The starting design is a 66-residue minibinder that lays four strands and a helix against a DUF2199 domain-containing protein from Streptomyces.

Target sequence: MLIREATFTVDLGEHGYLIGFDDDYDFPSEMPYGWRCGPATEAIAVVLPTTDTGPLHMTVQTHDSPPSAEPGNGWEPAEEMSLLTYVPTLCLATIGSGDFWDAWPEEQPPLDAPTPPADSPGWVRMRLYCHVDDPEPGVGDHGERHLIQIWAAPQTPPVHPGISEADRQARAAYAADMANLAEDHTDLGS

Starting binder sequence: LEDATVNLLIRDRRGGTAVVPVPLEKLEKVLDRIEDRVREDPDLVYVSVFIRYPSTGRITVERFRK

Co-folded model of the target and the binder:
Amino acid sequence: MLIREATFTVDLGEHGYLIGFDDDYDFPSEMPYGWRCGPATEAIAVVLPTTDTGPLHMTVQTHDSPPSAEPGNGWEPAEEMSLLTYVPTLCLATIGSGDFWDAWPEEQPPLDAPTPPADSPGWVRMRLYCHVDDPEPGVGDHGERHLIQIWAAPQTPPVHPGISEADRQARAAYAADMANLAEDHTDLGS
Amino acid sequence: LEDATVNLLIRDRRGGTAVVPVPLEKLEKVLDRIEDRVREDPDLVYVSVFIRYPSTGRITVERFRK
């Protein structure tokens, strides 16, 4: 059952946003090709929208139990991950040129964790649905909407559908090539 | 003298992203080559270089785009 819903526009600065029940923001060291979201820390997810700089329509929900996984037309397949909760209310930040900027709107009441922190952090599950009108990444209004659903659940492996394993492997070689730019190759081209 | 970490955020035209670690000792060579690599590759939109300083928590970012 739905406990709370908040809908608002996020003004993205660069790259994406950070969301979770912790205010010790960080950027992830690694994220496989094609993931829309992944762990920045155990408690903070990074989300990498198609919109790099511009508006993002966001709906965040908390539920008392797992909501049904029945996406409407136009949603990408949902991604899911588990997060620890260290603070009682949701933190949302945009990413800038080396800084993180609180992005939870002033007009919205704080959003409580579905399982408030106790003596030790509890686990929540986050499910992300994305819709984009203009799939070319960059600056501007892409008609991008995110729905984020959060509920208390034990830690379980992340779910990232949408790209076949073969596609994911082919694109991973590309990311590795970029990481290897410093290697001395035979690059006798000019 | 901090033990900084380096990560590349890679964005392509098909809407895909990846975040890839780079050993700190390779950073200078990456910076020397990355602008031309982004310019020459028709599938890249940009690459951002994130440098994180664990002792302070500070992050610096430089983006290379067409």
């Amino acid at each position: 059952m739905l406990i709370r819903e908040a809908t608002f526009t996020v003004d993205l600065g660069e790259h994406g946003y950070l969301i979770g029940f912790d205010d010790d923001y960080d950027f992830p060291s690694e994220m496989p090709y094609g993931w829309r979201c992944g762990p920045a820390t155990e408690a903070i997810a990074v989300v990498l929208p198609t919109t790099d700089t511009g508006p993002l329509h966001m709906t965040v929900q908390t539920h008392d139990s797992p909501p049904s996984a029945e996406p409407g037309n136009g949603w990408e397949p949902a991604e899911e991950m588990s997060l620890l909760t260290y603070v009682p209310t949701l933190c949302l930040a945009t990413i800038g040129s080396g800084d993180f900027w609180d992005a939870w709107p002033e007009e919205q009441p704080p959003l409580d964790a579905p399982t408030p922190p106790a003596d030790s952090p509890g686990w929540v599950r986050m499910r992300l649905y994305c819709h984009v009108d203009d799939p070319e990444p960059g600056v501007g209004d892409h008609g991008e909407r995110h729905l984020i659903q959060i509920w208390a659940a034990p830690q379980t492996p992340p779910v990232h559908p949408g790209i076949s394993e073969a596609d994911r492997q082919a694109r991973a070689a590309y990311a590795a090539d970029m990481a290897n730019l410093a290697e001395d190759h035979t690059d006798l081209g000019s | 003298l901090e033990d900084a970490t380096v990560n590349l955020l890679i964005r392509d035209r098909r809407g895909g992203t990846a975040v890839v670690p780079v050993p700190l000792e390779k950073l200078e060579k990456v910076l020397d080559r990355i602008e031309d690599r982004v310019r020459e590759d028709p599938d890249l939109v940009y690459v951002s270089v994130f440098i994180r300083y664990p002792s302070t928590g500070r992050i610096t970012v430089e983006r290379f785009r067409k």

The binder's strands mostly meet target loops, covering the target's H15 and F27 and pairing with its backbone at M31 and G34. The binder's helix rests against a target helix bearing Y174, M178 and L181. All structures here are computed, and each effect on binding is a prediction drawn from the modelled interface, not a measurement.

With the starting design as the baseline, the first mutant carries A18M and V19I. A18 touches target Y33, while V19 lies against target F27, E30 and M31. The mutant's predicted hold is about as firm as the baseline's. The methionine reaches target A175, but binder V20 loses that contact, and the isoleucine keeps the valine's partners, so the added bulk seems to bring little net gain.

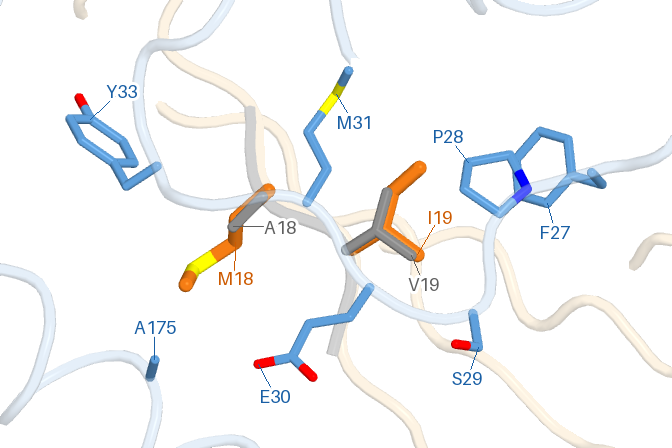
A18M and V19I near target F27, M31, Y33 and A175, with old side chains gray, new ones orange and target residues blue. These views use one predicted model apiece and draw its polar contacts as dashes; the description keeps to bonds found in a majority of the models.

R11Y and V20T alter an arginine that hydrogen-bonds to the target backbone at P49 and T50, and a valine resting on target A175 and A179. The predicted effect on binding is strongly negative. Tyrosine keeps only the bond to P49, and threonine hardly reaches the target. Either loss could be responsible.

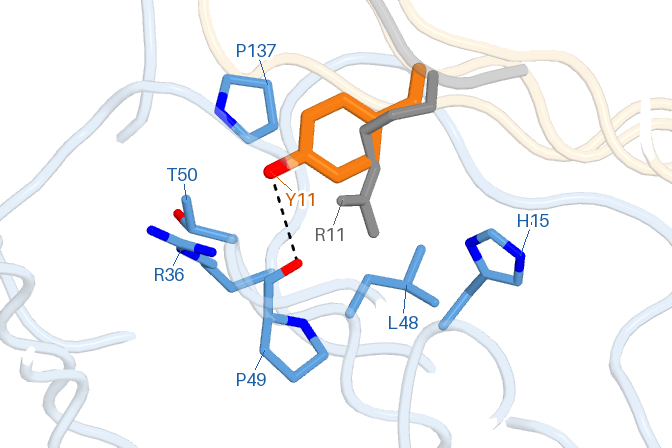
R11Y beside target P49, T50 and P137.

R11H changes the same arginine, together with L44A at a loop leucine touching target Y174 and M178. Much weaker binding is computed for this pair. Histidine bonds to target H15 in place of the two backbone sites, and alanine makes no lasting contact. Both side chains are probably too short for their predecessors' roles.

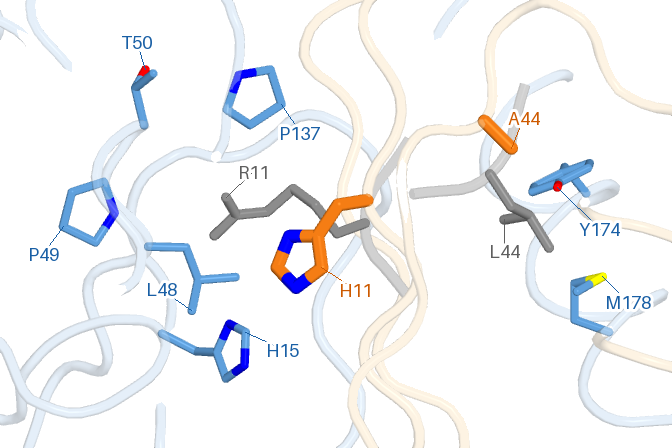
R11H and L44A with target H15, P49, T50, Y174 and M178.

L8M replaces a leucine on target M178, and T17E a threonine whose backbone pairs with target G34. Together they are predicted to strongly disfavor binding. Both old contacts persist, while the methionine adds target A179 and the glutamate target L48. A charge beside leucine may be costly, but the contacts do not clearly explain the result.

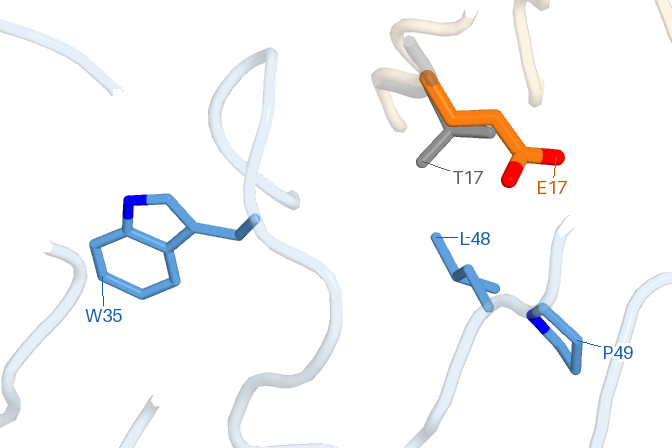
T17E near target W35, L48 and P49.

R11F exchanges the backbone-binding arginine for a plain aromatic ring, while P21H replaces a proline on target E30. Against the baseline, the modelled hold is far looser. The histidine gains a backbone bond with target S29, and the phenylalanine touches target H15, T50 and P137. That ring cannot donate the arginine's hydrogen bonds, a plausible source of the loss.

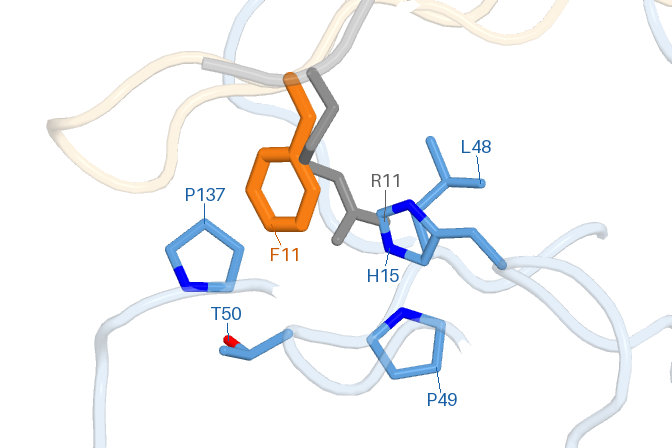
R11F among target H15, P49, T50 and P137.

V20S changes the valine on target A175 and A179, and Y46K a tyrosine that touches target H15 and hydrogen-bonds to target D52. The expected effect on binding is roughly neutral. Serine only grazes the target, but lysine forms salt bridges with target E14 and D52. The new charge pairs may offset the lost packing, and the baseline stays as it is.

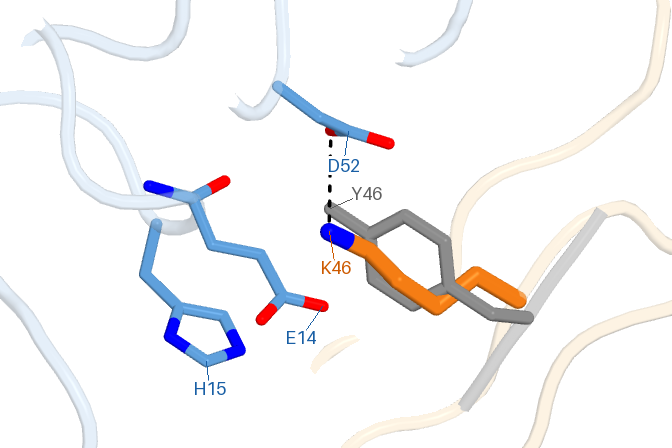
Y46K beside target E14, H15 and D52.

L9N alters a leucine lying on target H15 and F27, and R37V a helix arginine lying along target M178 and L181. The computation gives weaker binding. Asparagine scarcely meets the two rings, and valine retains only L181. Nonpolar contact thins at both sites, which likely accounts for the decline.

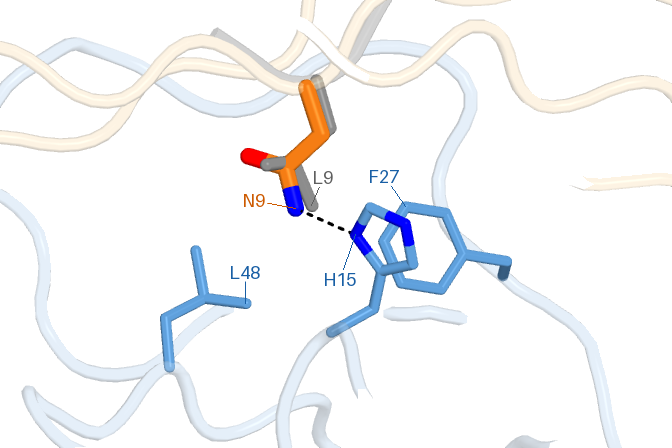
L9N facing target H15, F27 and L48.

F50V replaces another residue covering target H15 and F27, and I59Q an isoleucine on target F100. In the model, these replacements disfavor binding. Glutamine keeps F100 and gains a backbone bond with target G98, but valine loses H15. A short, branched side chain may be unable to span both rings.

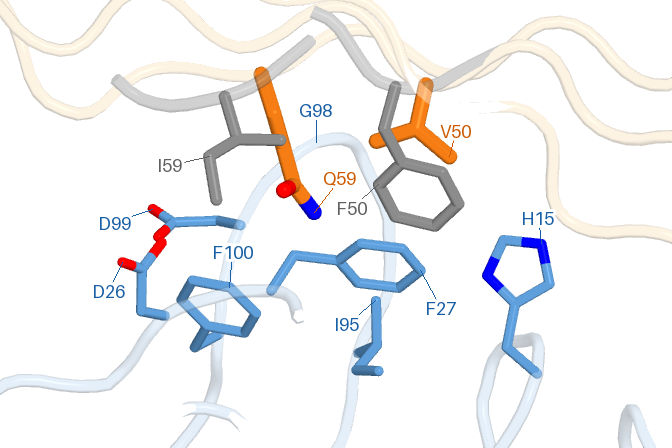
F50V and I59Q with target H15, F27, G98 and F100.

L9T changes the leucine on those same rings, alongside T60S at a threonine that only brushes target G98. The predicted hold is far looser than the baseline's. The mutant cannot be placed reliably on the target, so its contacts are unknown. A need for a sizeable nonpolar group at binder position 9 would fit both this result and L9N, though neither replacement is tested alone.

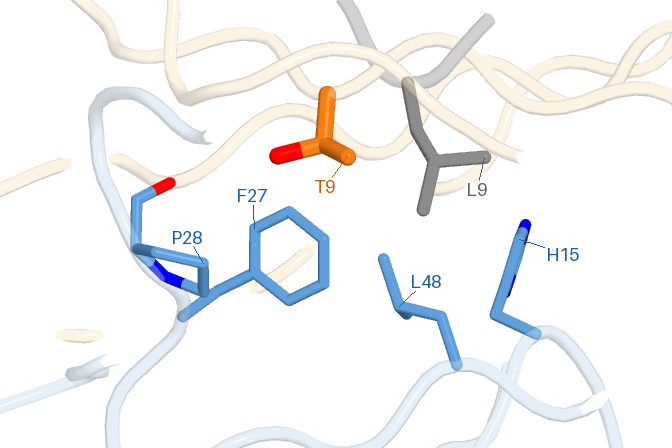
L9T laid onto the earlier design's pose, near target H15, F27 and L48.

N7S shortens an asparagine that hydrogen-bonds to the backbone of target S29, and F50M replaces the phenylalanine on target H15 and F27. The predicted effect on binding is positive, and both replacements enter the baseline. Serine touches S29 without the hydrogen bond, methionine keeps both rings, and binder Y46 gains a bond to target H15. A flexible chain may fit the rings more comfortably, although the credit cannot be divided between the two changes.

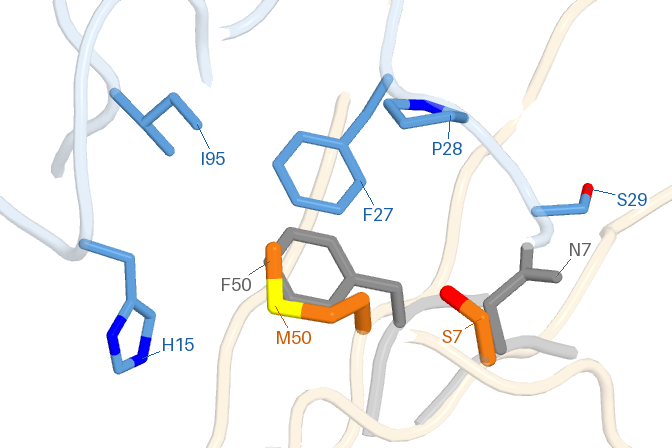
N7S and F50M near target H15, F27 and S29.

On this new baseline, V19I at the valine on target F27, E30 and M31 is combined with L44E at the leucine on target Y174. Binding is computed to be weaker. Isoleucine adds target S29, and glutamate bonds to Y174 and pairs with target R171, yet binder R52 loses its contacts with target F27. Since V19I appeared in a neutral pair earlier, the cost of stripping water from the glutamate is a reasonable suspect.

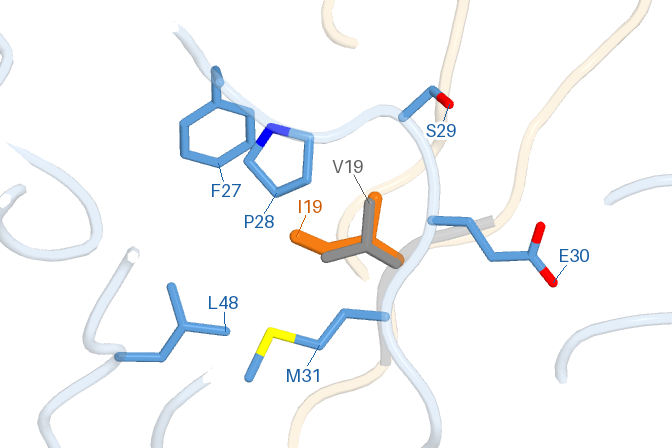
V19I against target F27, S29, E30 and M31.

Y46P replaces the tyrosine now bonded to target H15 and D52, and I59V trims an isoleucine that now touches target F27, D99 and F100 and pairs with the backbone of target G98. The combination is expected to disfavor binding heavily. Proline has no stable contact, and valine keeps only F100. Lacking an amide hydrogen, proline may also disturb its strand.

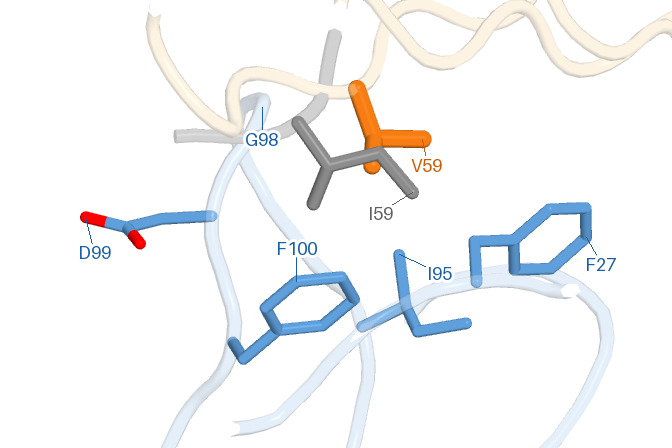
I59V near target F27, G98, D99 and F100.

G16V adds a side chain where glycine skims target Y33, and M50W enlarges the methionine on target H15 and F27. Judged against the baseline, the modelled hold is much looser. Valine meets target Y33 and G34, and tryptophan adds target I95, but binder I59 loses target F27 and D99. The indole may crowd its neighbor, or valine may strain a backbone suited to glycine.

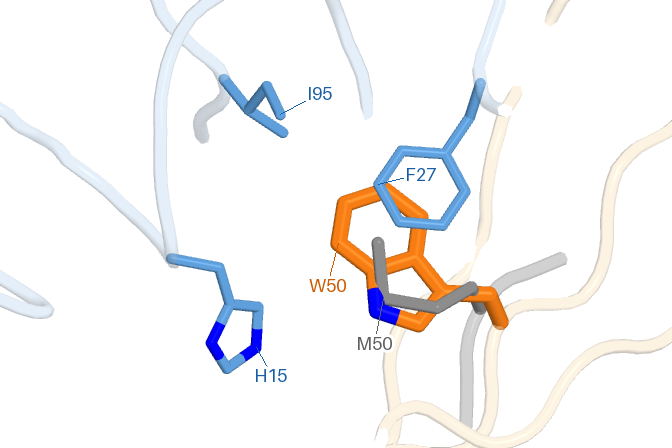
M50W with target H15, F27 and I95.

A18M, at the alanine touching target Y33, returns with R37K, at an arginine that now pairs with target D177 while lying on target M178 and L181. The computed effect on binding is positive, and both replacements are carried forward. Methionine spans target Y33, R171 and A175, lysine keeps the salt bridge and packing, and binder R14 gains a salt bridge with target D167. Linking a target loop to the helix may help, but A18M was neutral alongside V19I, so any benefit may depend on its surroundings or come from the lysine.

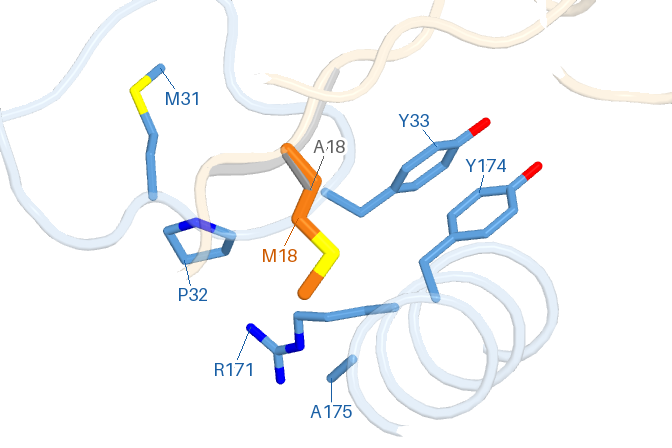
A18M among target Y33, R171 and A175.

K29D reverses the charge of a lysine that touches target A182 and pairs with target D184, while V61H replaces a valine on target E14. The prediction is weaker binding. Histidine keeps E14 and adds a bond to the backbone of target G96, but aspartate forfeits the salt bridge. Placing a negative charge near this acidic stretch of the target probably outweighs the gain.

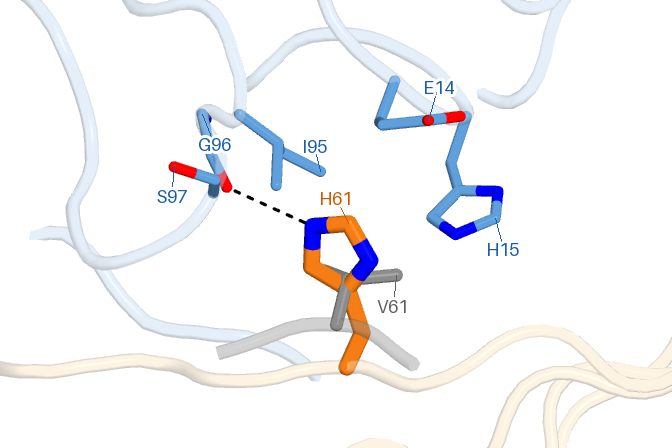
V61H beside target E14 and G96.

The best design overall carries N7S, A18M, R37K and F50M. It is predicted to bind far better than the starting design, and its interface is modelled with confidence.

Final binder sequence: LEDATVSLLIRDRRGGTMVVPVPLEKLEKVLDRIEDKVREDPDLVYVSVMIRYPSTGRITVERFRK

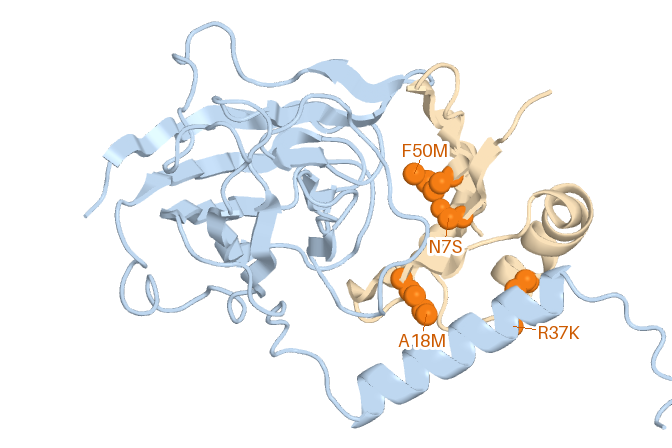
The final complex, with the target pale blue, the binder pale orange and the side chains changed by N7S, A18M, R37K and F50M as orange spheres.

The predictions favor a binder that covers target H15 and F27 with medium-sized nonpolar side chains: leucine at binder position 9, methionine at 50 and isoleucine at 59. They also favor arginine at 11 for hydrogen bonds to the target backbone, strand pairing through 17 and 19, and a partner for target D52 at 46, either tyrosine or perhaps lysine. Along the target helix, the preferred design has methionine at 18, leucine at 44, and lysines at 37 and 29 facing target D177 and D184. Serine suffices at binder position 7.

Because the replacements come in pairs, each single-position preference is an inference. With that caution, the predictions argue against rings at binder position 11, small polar residues at 9, valine or tryptophan at 50, proline at 46, and acids at 17, 29 or 44, even where the replacement brings extra contacts.